# Interface review of a minibinder against a Spiroplasma Fur regulator

The starting design was an 85-residue helical minibinder that lay with helices 3 and 5 against a Fur family transcriptional regulator from Spiroplasma.

Target, possibly one domain of the protein: MENKFTEYLELFKSKKIKLTDVRTAMLKIIASKKHFTINELISMVEKDLGSVNVMSIYNNIDLFLDLHLLFANTINGKQIIYEAISPQLMHIFCDKCGFLEHLESPSLANELFVRFSSILEDKKMELEHFKLELHGICNKCKENKA

Starting design: LRRILRKLKTKKDVRRYIRLLRRTEPELNRTSTTRQMHRRKRAALIIANFVLKRGLASAEQAQAIMELSGVDPEVAKEAVKMILQ

Predicted complex (target, then binder):
Amino acid sequence: MENKFTEYLELFKSKKIKLTDVRTAMLKIIASKKHFTINELISMVEKDLGSVNVMSIYNNIDLFLDLHLLFANTINGKQIIYEAISPQLMHIFCDKCGFLEHLESPSLANELFVRFSSILEDKKMELEHFKLELHGICNKCKENKA
Amino acid sequence: LRRILRKLKTKKDVRRYIRLLRRTEPELNRTSTTRQMHRRKRAALIIANFVLKRGLASAEQAQAIMELSGVDPEVAKEAVKMILQ
Repeated sequence: MENKFTEYLELFKSKKIKLTDVRTAMLKIIASKKHFTINELISMVEKDLGSVNVMSIYNNIDLFLDLHLLFANTINGKQIIYEAISPQLMHIFCDKCGFLEHLESPSLANELFVRFSSILEDKKMELEHFKLELHGICNKCKENKA
Repeated sequence: LRRILRKLKTKKDVRRYIRLLRRTEPELNRTSTTRQMHRRKRAALIIANFVLKRGLASAEQAQAIMELSGVDPEVAKEAVKMILQ
């Protein structure tokens, strides 16, 4: 948790991105929380800073999405869940009902990181992170044909 | 986004824009990726701030712009409050 926050600070320093109070508060949140909605994020930032401009929060979400610190997912096609990206973010997803679960396998994630790094080396690129999304149909949906 | 802002010069333009949002909202919700949903919400906040600060829209119209773009009603209400401070 503190190591993840320190990594974010060093990333921002290396990219010469200014650390505002809102950015710092949000980086602390994404270092400690797995996922959140916009309402939860606003509440957590207000708890830390007192008040906050909603537009500033959305601007920083956009920045963090661009920097691959956050991933945007959906619950029901209307509500967004923002998730903190780790180097080995892996999910399974049912395309029929929308079930979503984190696939926790550090050994698989490490194996994939090595293999993807080798592939990107051939493309003259360094792998920084990946996200893996496995799409299928869960057994409950397969049994429910209506 | 800049193209939309350049077209919003009068109160009539804002009314026309809101009608456009009402007409297109169902298709955009059905076809948007999650990243596009985020960008649309962020753009709506920028547009709402723009039209409110220039006196081109009422608080109700600014809130409608955000809600029709997918912003949660309570978030839209808070955004209007902060803009009008």

Binder helix 3 ran from the target's strands, around Ala72 and Ile80, along the target helix bearing Tyr58 and Asp62. Binder helix 5 covered target Ile42 and Val54, beside the acidic Glu46.

All structures and effects described here were predicted by models, and none was checked by experiment. Each mutant was made from, and compared with, the best design at that point, called the reference. Residues belong to the binder unless assigned to the target.

## The centre of helix 3

Asparagine in place of His38 made predicted binding much weaker. The histidine had nestled among target Tyr58, Ile61, Asp62 and Leu65 and hydrogen-bonded to target Tyr82. The mutant could not be placed reliably, but a smaller amide probably cannot fill that site as the ring did.

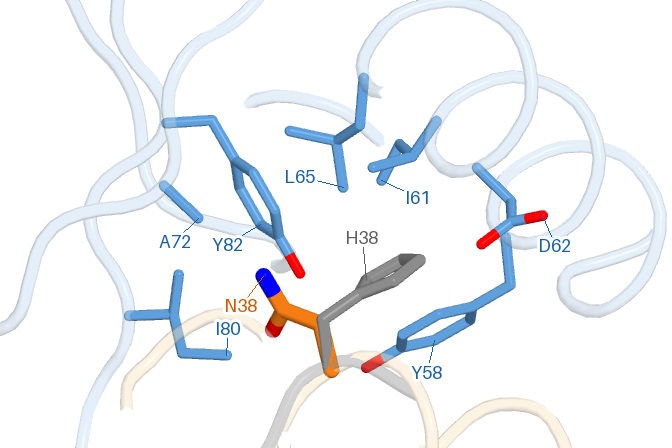
Asparagine (orange) in place of His38 (gray), overlaid on the earlier pose, with target residues including Tyr58, Asp62 and Tyr82 in blue. Each close-up shows one of several predicted models, with close polar atoms joined by dashes; the text counts only contacts that most of the models share.

Valine in place of Arg42, with leucine in place of Ile46, gave a poorer predicted binder. Arg42 had lain against target Tyr58 and Asp62 and hydrogen-bonded to target Asn59, whereas Ile46 only grazed target Met55. Losing arginine was the likelier cause, although this mutant's pose was also uncertain.

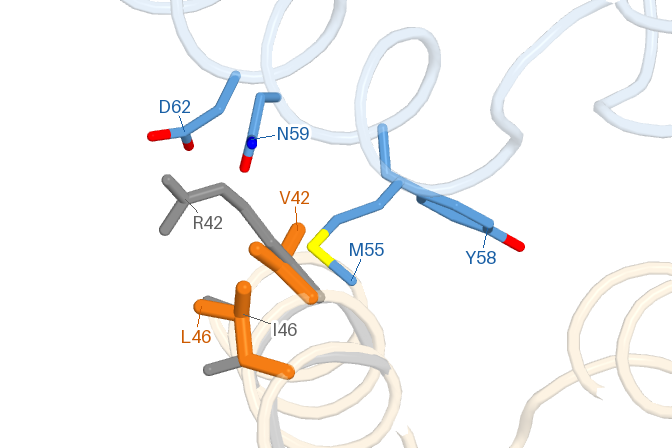
Valine in place of Arg42 and leucine in place of Ile46, near target Met55, Tyr58, Asn59 and Asp62.

## Helix 5 and its surroundings

With glutamine in place of Met82, predicted binding was much stronger, and this mutant became the reference. Methionine had hardly reached the target loop at Val52 and Asn53. Glutamine rested on target Asn53 and hydrogen-bonded to the backbone of target Val52 and Val54. Its amide apparently satisfied polar groups that methionine could not.

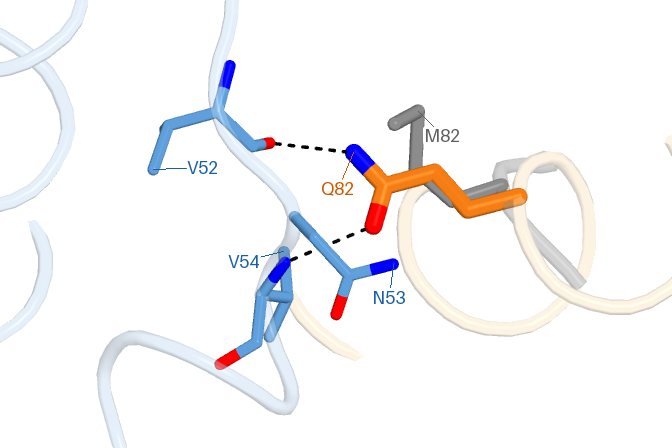
Glutamine in place of Met82, beside target Val52, Asn53 and Val54.

Glutamine in place of Asp72 left predicted binding essentially unchanged and was not kept. Both versions of this loop residue hydrogen-bonded to target Asn39, so the charge seemed unnecessary. An added bond from Glu74 to the same asparagine brought no evident benefit.

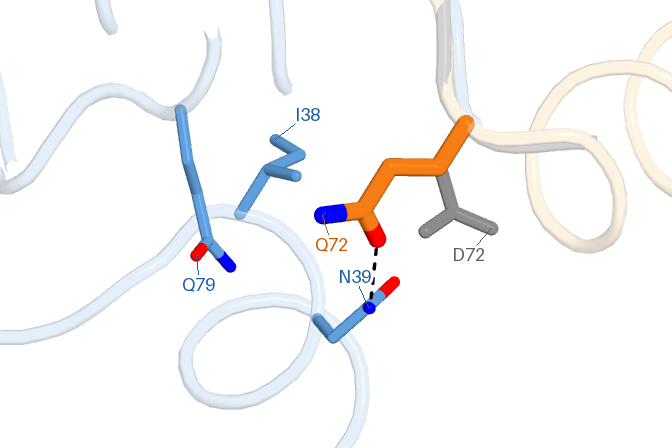
Glutamine in place of Asp72, near target Ile38, Asn39 and Gln79.

Asparagine in place of Arg42, together with tryptophan in place of Glu78, produced a much poorer predicted binder. Asparagine kept the bond to target Asn59 but no longer reached target Asp62. Tryptophan spread over target Ile42, Glu46, Val52 and Val54, while Leu45 and Ile46 came away from target Met55. The bulky ring may have shifted the fit, though either mutation could have been responsible.

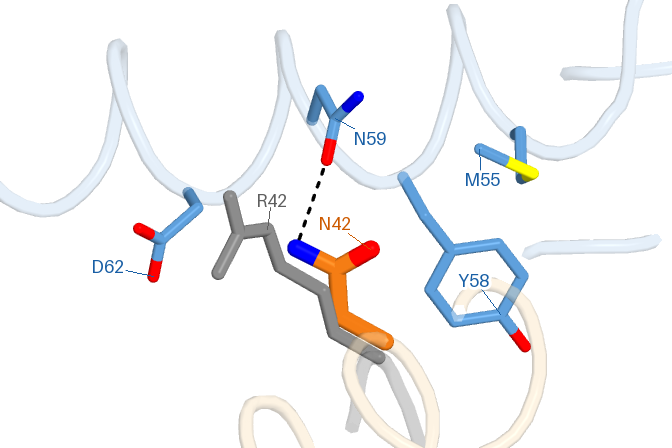
Asparagine in place of Arg42, near target Tyr58, Asn59 and Asp62.

Alanine in place of Lys41 and lysine in place of Glu78 strengthened predicted binding, and both entered the reference. The new lysine formed a salt bridge with target Glu46 and lay across target Ile42 and Val54. Alanine still touched target Tyr58 but gave up target Ile80. Reversing the charge beside an acid plausibly explained the gain, but neither mutation was tried alone.

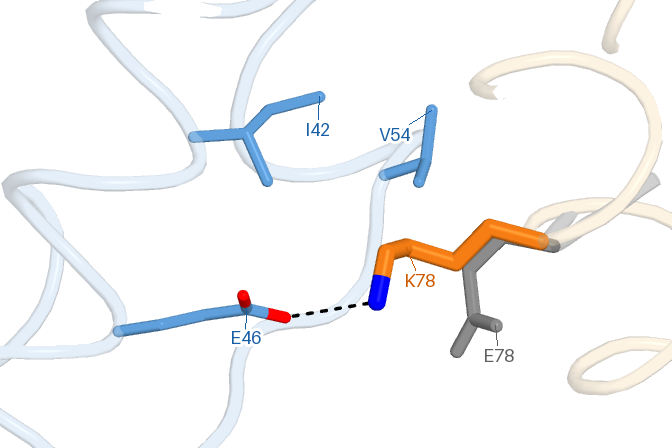
Lysine in place of Glu78, with target Ile42, Glu46 and Val54.

## Helix 3 along the target's helix and strands

Predicted binding was weaker with lysine in place of Arg42 and threonine in place of Leu45. Lysine preserved the bond to target Asn59 and added a salt bridge to target Asp62. Leucine had covered target Val54, Met55 and Tyr58, but the smaller, polar threonine reached only the methionine, suggesting that lost hydrophobic packing was the cost.

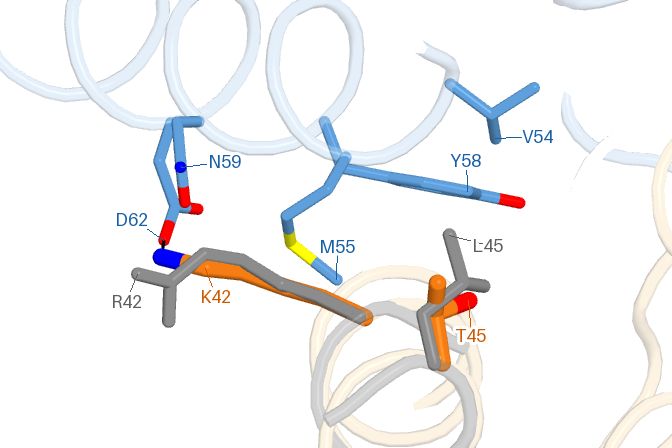
Lysine in place of Arg42 and threonine in place of Leu45, near target Val54, Met55, Tyr58 and Asp62.

The mutant with arginine in place of Met37 and valine in place of Arg42 was a poorer predicted binder. Arg37 traded contact with target Ile80 for hydrogen bonds to the backbone of target Gly77 and Lys78. Valine retained only target Tyr58, and the new bonds may not have offset its loss of target Asn59 and Asp62.

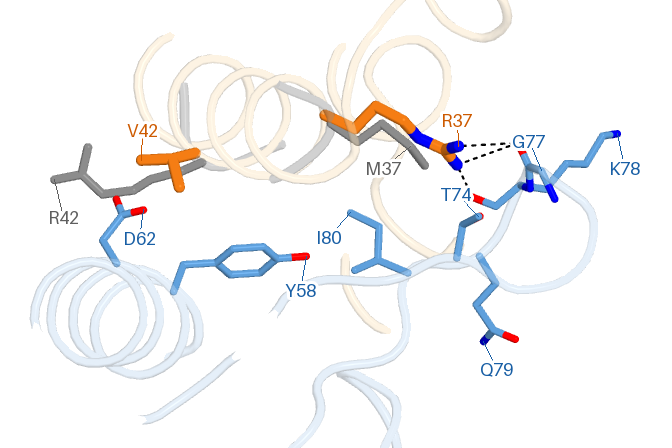
Arginine in place of Met37 and valine in place of Arg42, near target Tyr58, Gly77, Lys78 and Ile80.

Tyrosine in place of Met37, paired with serine in place of Arg42, weakened predicted binding. Tyrosine sat on target Ile80 as methionine had. Serine hydrogen-bonded to target Asp62 instead of target Asn59, and Arg35 lost its salt bridge to that aspartate. Shortening residue 42 was again a plausible cause.

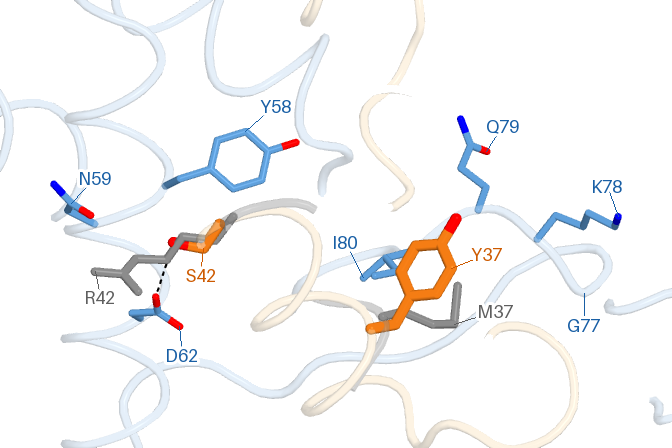
Tyrosine in place of Met37 and serine in place of Arg42, near target Tyr58, Asn59, Asp62 and Ile80.

Proline in place of Thr34 and alanine in place of Ile46 yielded a better predicted binder, which became the reference. Proline lost threonine's hydrogen bond to the backbone of target Ala72 but stayed against target Ala72, Asn73 and Thr74. Alanine largely withdrew from target Met55. Meanwhile, His38 gained packing against target Tyr58 and Tyr82, and Arg42 formed a salt bridge with target Asp62. Proline's rigid ring may have steadied the beginning of helix 3, though its contribution was not isolated.

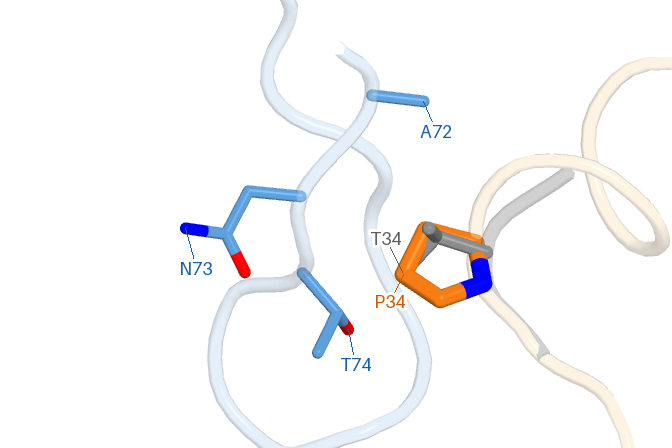
Proline in place of Thr34, beside target Ala72, Asn73 and Thr74.

## Around target Tyr58 and Ile80

Arginine in place of Asn29 and phenylalanine in place of Ala41 made little difference to predicted binding, so the reference stood. Phenylalanine added target Ile80 to the existing contact with target Tyr58, while arginine, on helix 2, brought a positive charge up against target Lys78. Packing and repulsion may have cancelled, or neither mattered much.

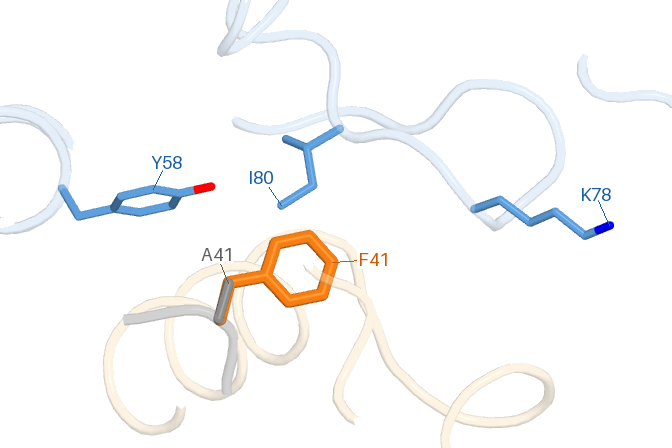
Phenylalanine in place of Ala41, with target Tyr58, Lys78 and Ile80.

With isoleucine in place of Ala46 and phenylalanine in place of Val75, predicted binding was far weaker. Isoleucine regained target Met55. Valine had touched only target Ile42, whereas phenylalanine also reached target Ile38, Val54 and Tyr58. However, Ala79 lost contact with target Val54 and Arg42 lost its salt bridge, suggesting that the ring crowded a site sized for valine.

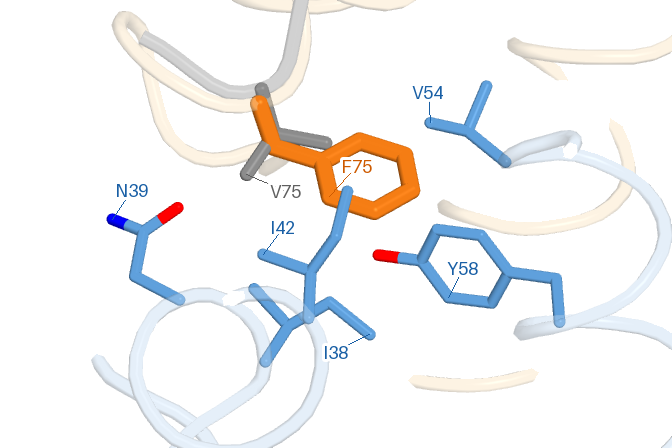
Phenylalanine in place of Val75, among target Ile38, Ile42, Val54 and Tyr58.

Lysine in place of Met37, with isoleucine in place of Ala46, gave a comparable predicted binder that was not carried forward. Lysine kept contact with target Ile80 but not target Lys78, and isoleucine again met target Met55. The Arg42 salt bridge disappeared here too, which pointed to phenylalanine as the previous mutant's main problem.

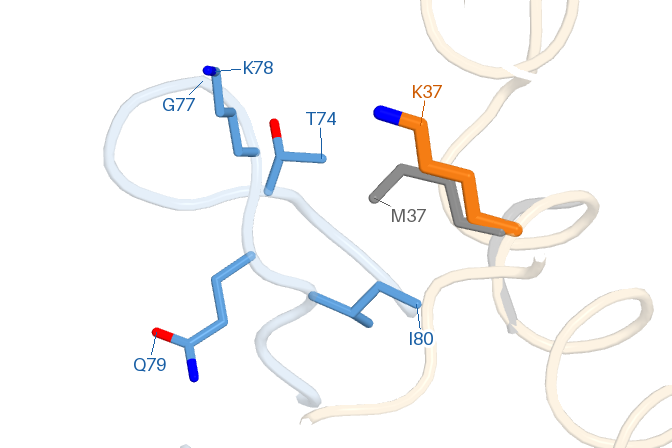
Lysine in place of Met37, near target Gly77, Lys78 and Ile80.

Leucine in place of Asn29 and phenylalanine in place of Leu45 led to weaker predicted binding. Residue 29 still only brushed the target. Phenylalanine touched target Val54, Met55 and Tyr58, just as leucine had, but Asp72 lost its bond to target Asn39 and Ala79 left target Val54. The extra bulk may have nudged helix 5 away.

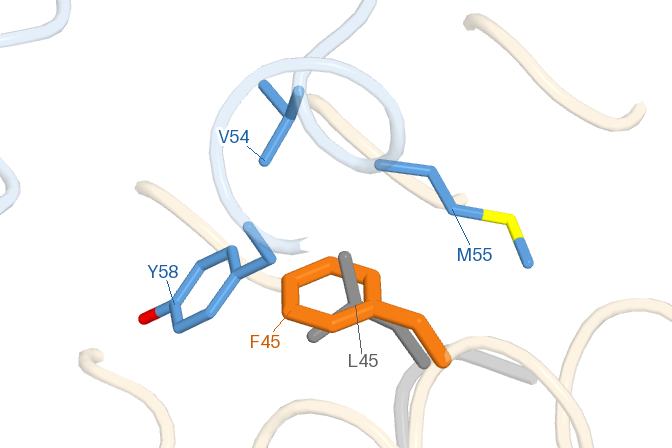
Phenylalanine in place of Leu45, with target Val54, Met55 and Tyr58.

## The first turns of helix 3 and the periphery

Tryptophan in place of both Arg35 and Met37 made a poorer predicted binder. Trp35 lay on target Leu65 and Ala72 but forfeited arginine's salt bridge to target Asp66. Trp37 added contact with target Gly77, while His38 slipped from target Tyr58. The added aromatic surface apparently did not repay those losses.

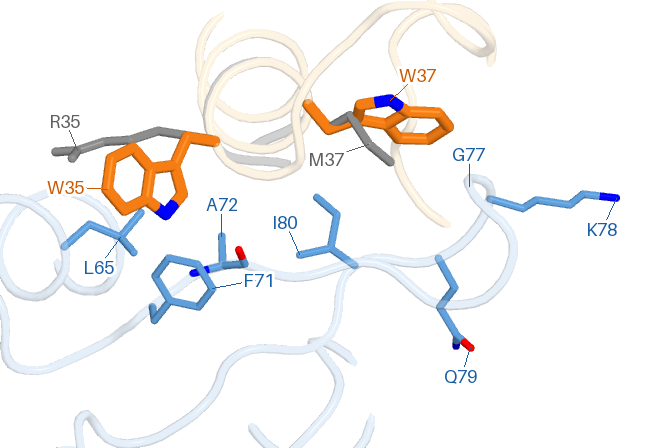
Tryptophan in place of Arg35 and Met37, near target Leu65, Ala72, Lys78 and Ile80.

Leucine in place of Pro34, combined with histidine in place of Arg39, greatly weakened predicted binding. Leucine kept proline's contacts, and histidine hydrogen-bonded to target Asp62, which Arg39 had scarcely reached. Yet His38 lost its packing against target Tyr58 and Asp62. Either mutation may have unsettled that central histidine.

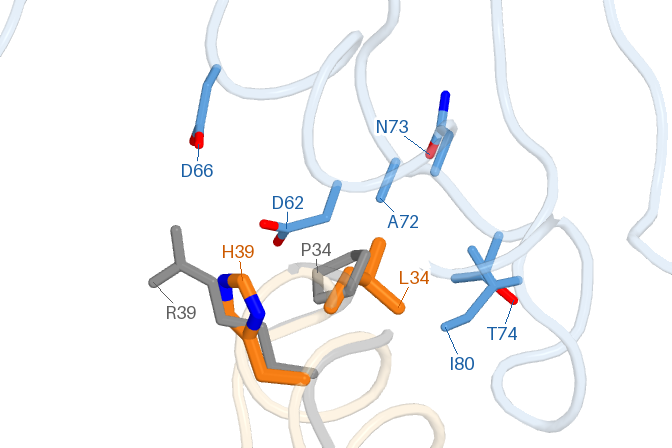
Leucine in place of Pro34 and histidine in place of Arg39, near target Asp62, Asp66, Ala72 and Thr74.

Predicted binding stayed about the same with isoleucine in place of Ala64, and the mutation was not retained. Neither side chain at this helix 4 position made lasting contact with the target.

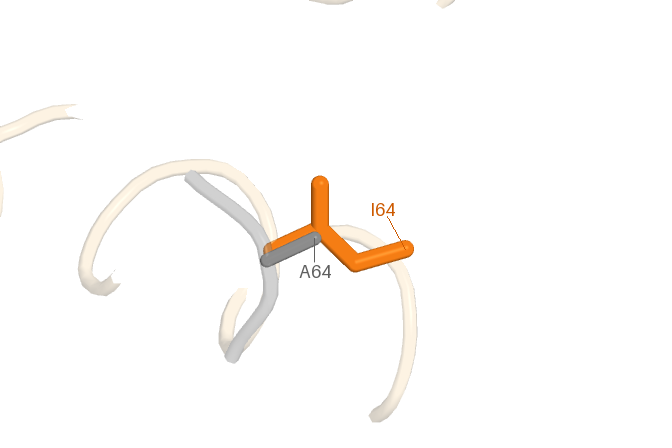
Isoleucine in place of Ala64, with no target residue near enough to show.

## The whole interface

The best design carried Pro34, Ala41, Ala46, Lys78 and Gln82. It was a much better predicted binder than the starting design, with a confidently modelled interface.

Final design: LRRILRKLKTKKDVRRYIRLLRRTEPELNRTSTPRQMHRRARAALAIANFVLKRGLASAEQAQAIMELSGVDPEVAKKAVKQILQ

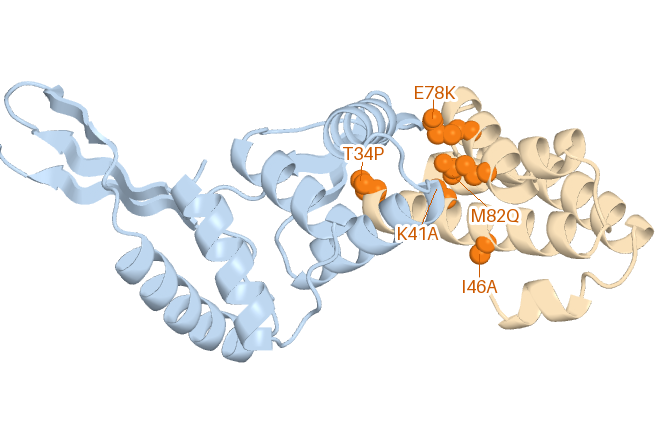
The final complex, with the target pale blue, the binder pale orange and side chains that differ from the start as orange spheres.

On helix 3, the predictions favored histidine at 38, in the site lined by target Tyr58 and Tyr82, arginine at 42 reaching target Asn59 and Asp62, and leucine at 45 on the neighboring hydrophobic patch. Every mutant lacking Arg42 was a poorer predicted binder, although each carried a second mutation. Paired mutations also supported proline at 34 and arginine at 35, opposite target Asp66, while positions 37, 41 and 46 appeared more tolerant.

On helix 5, the predictions most clearly favored glutamine at 82, bonding to the target backbone. With less certainty, they favored a positive charge at 78, facing target Glu46, and a compact hydrophobic residue at 75. They argued against shrinking residues 38, 42 or 45, and against large aromatics at 35, 45, 75 or 78, even where these touched more of the target.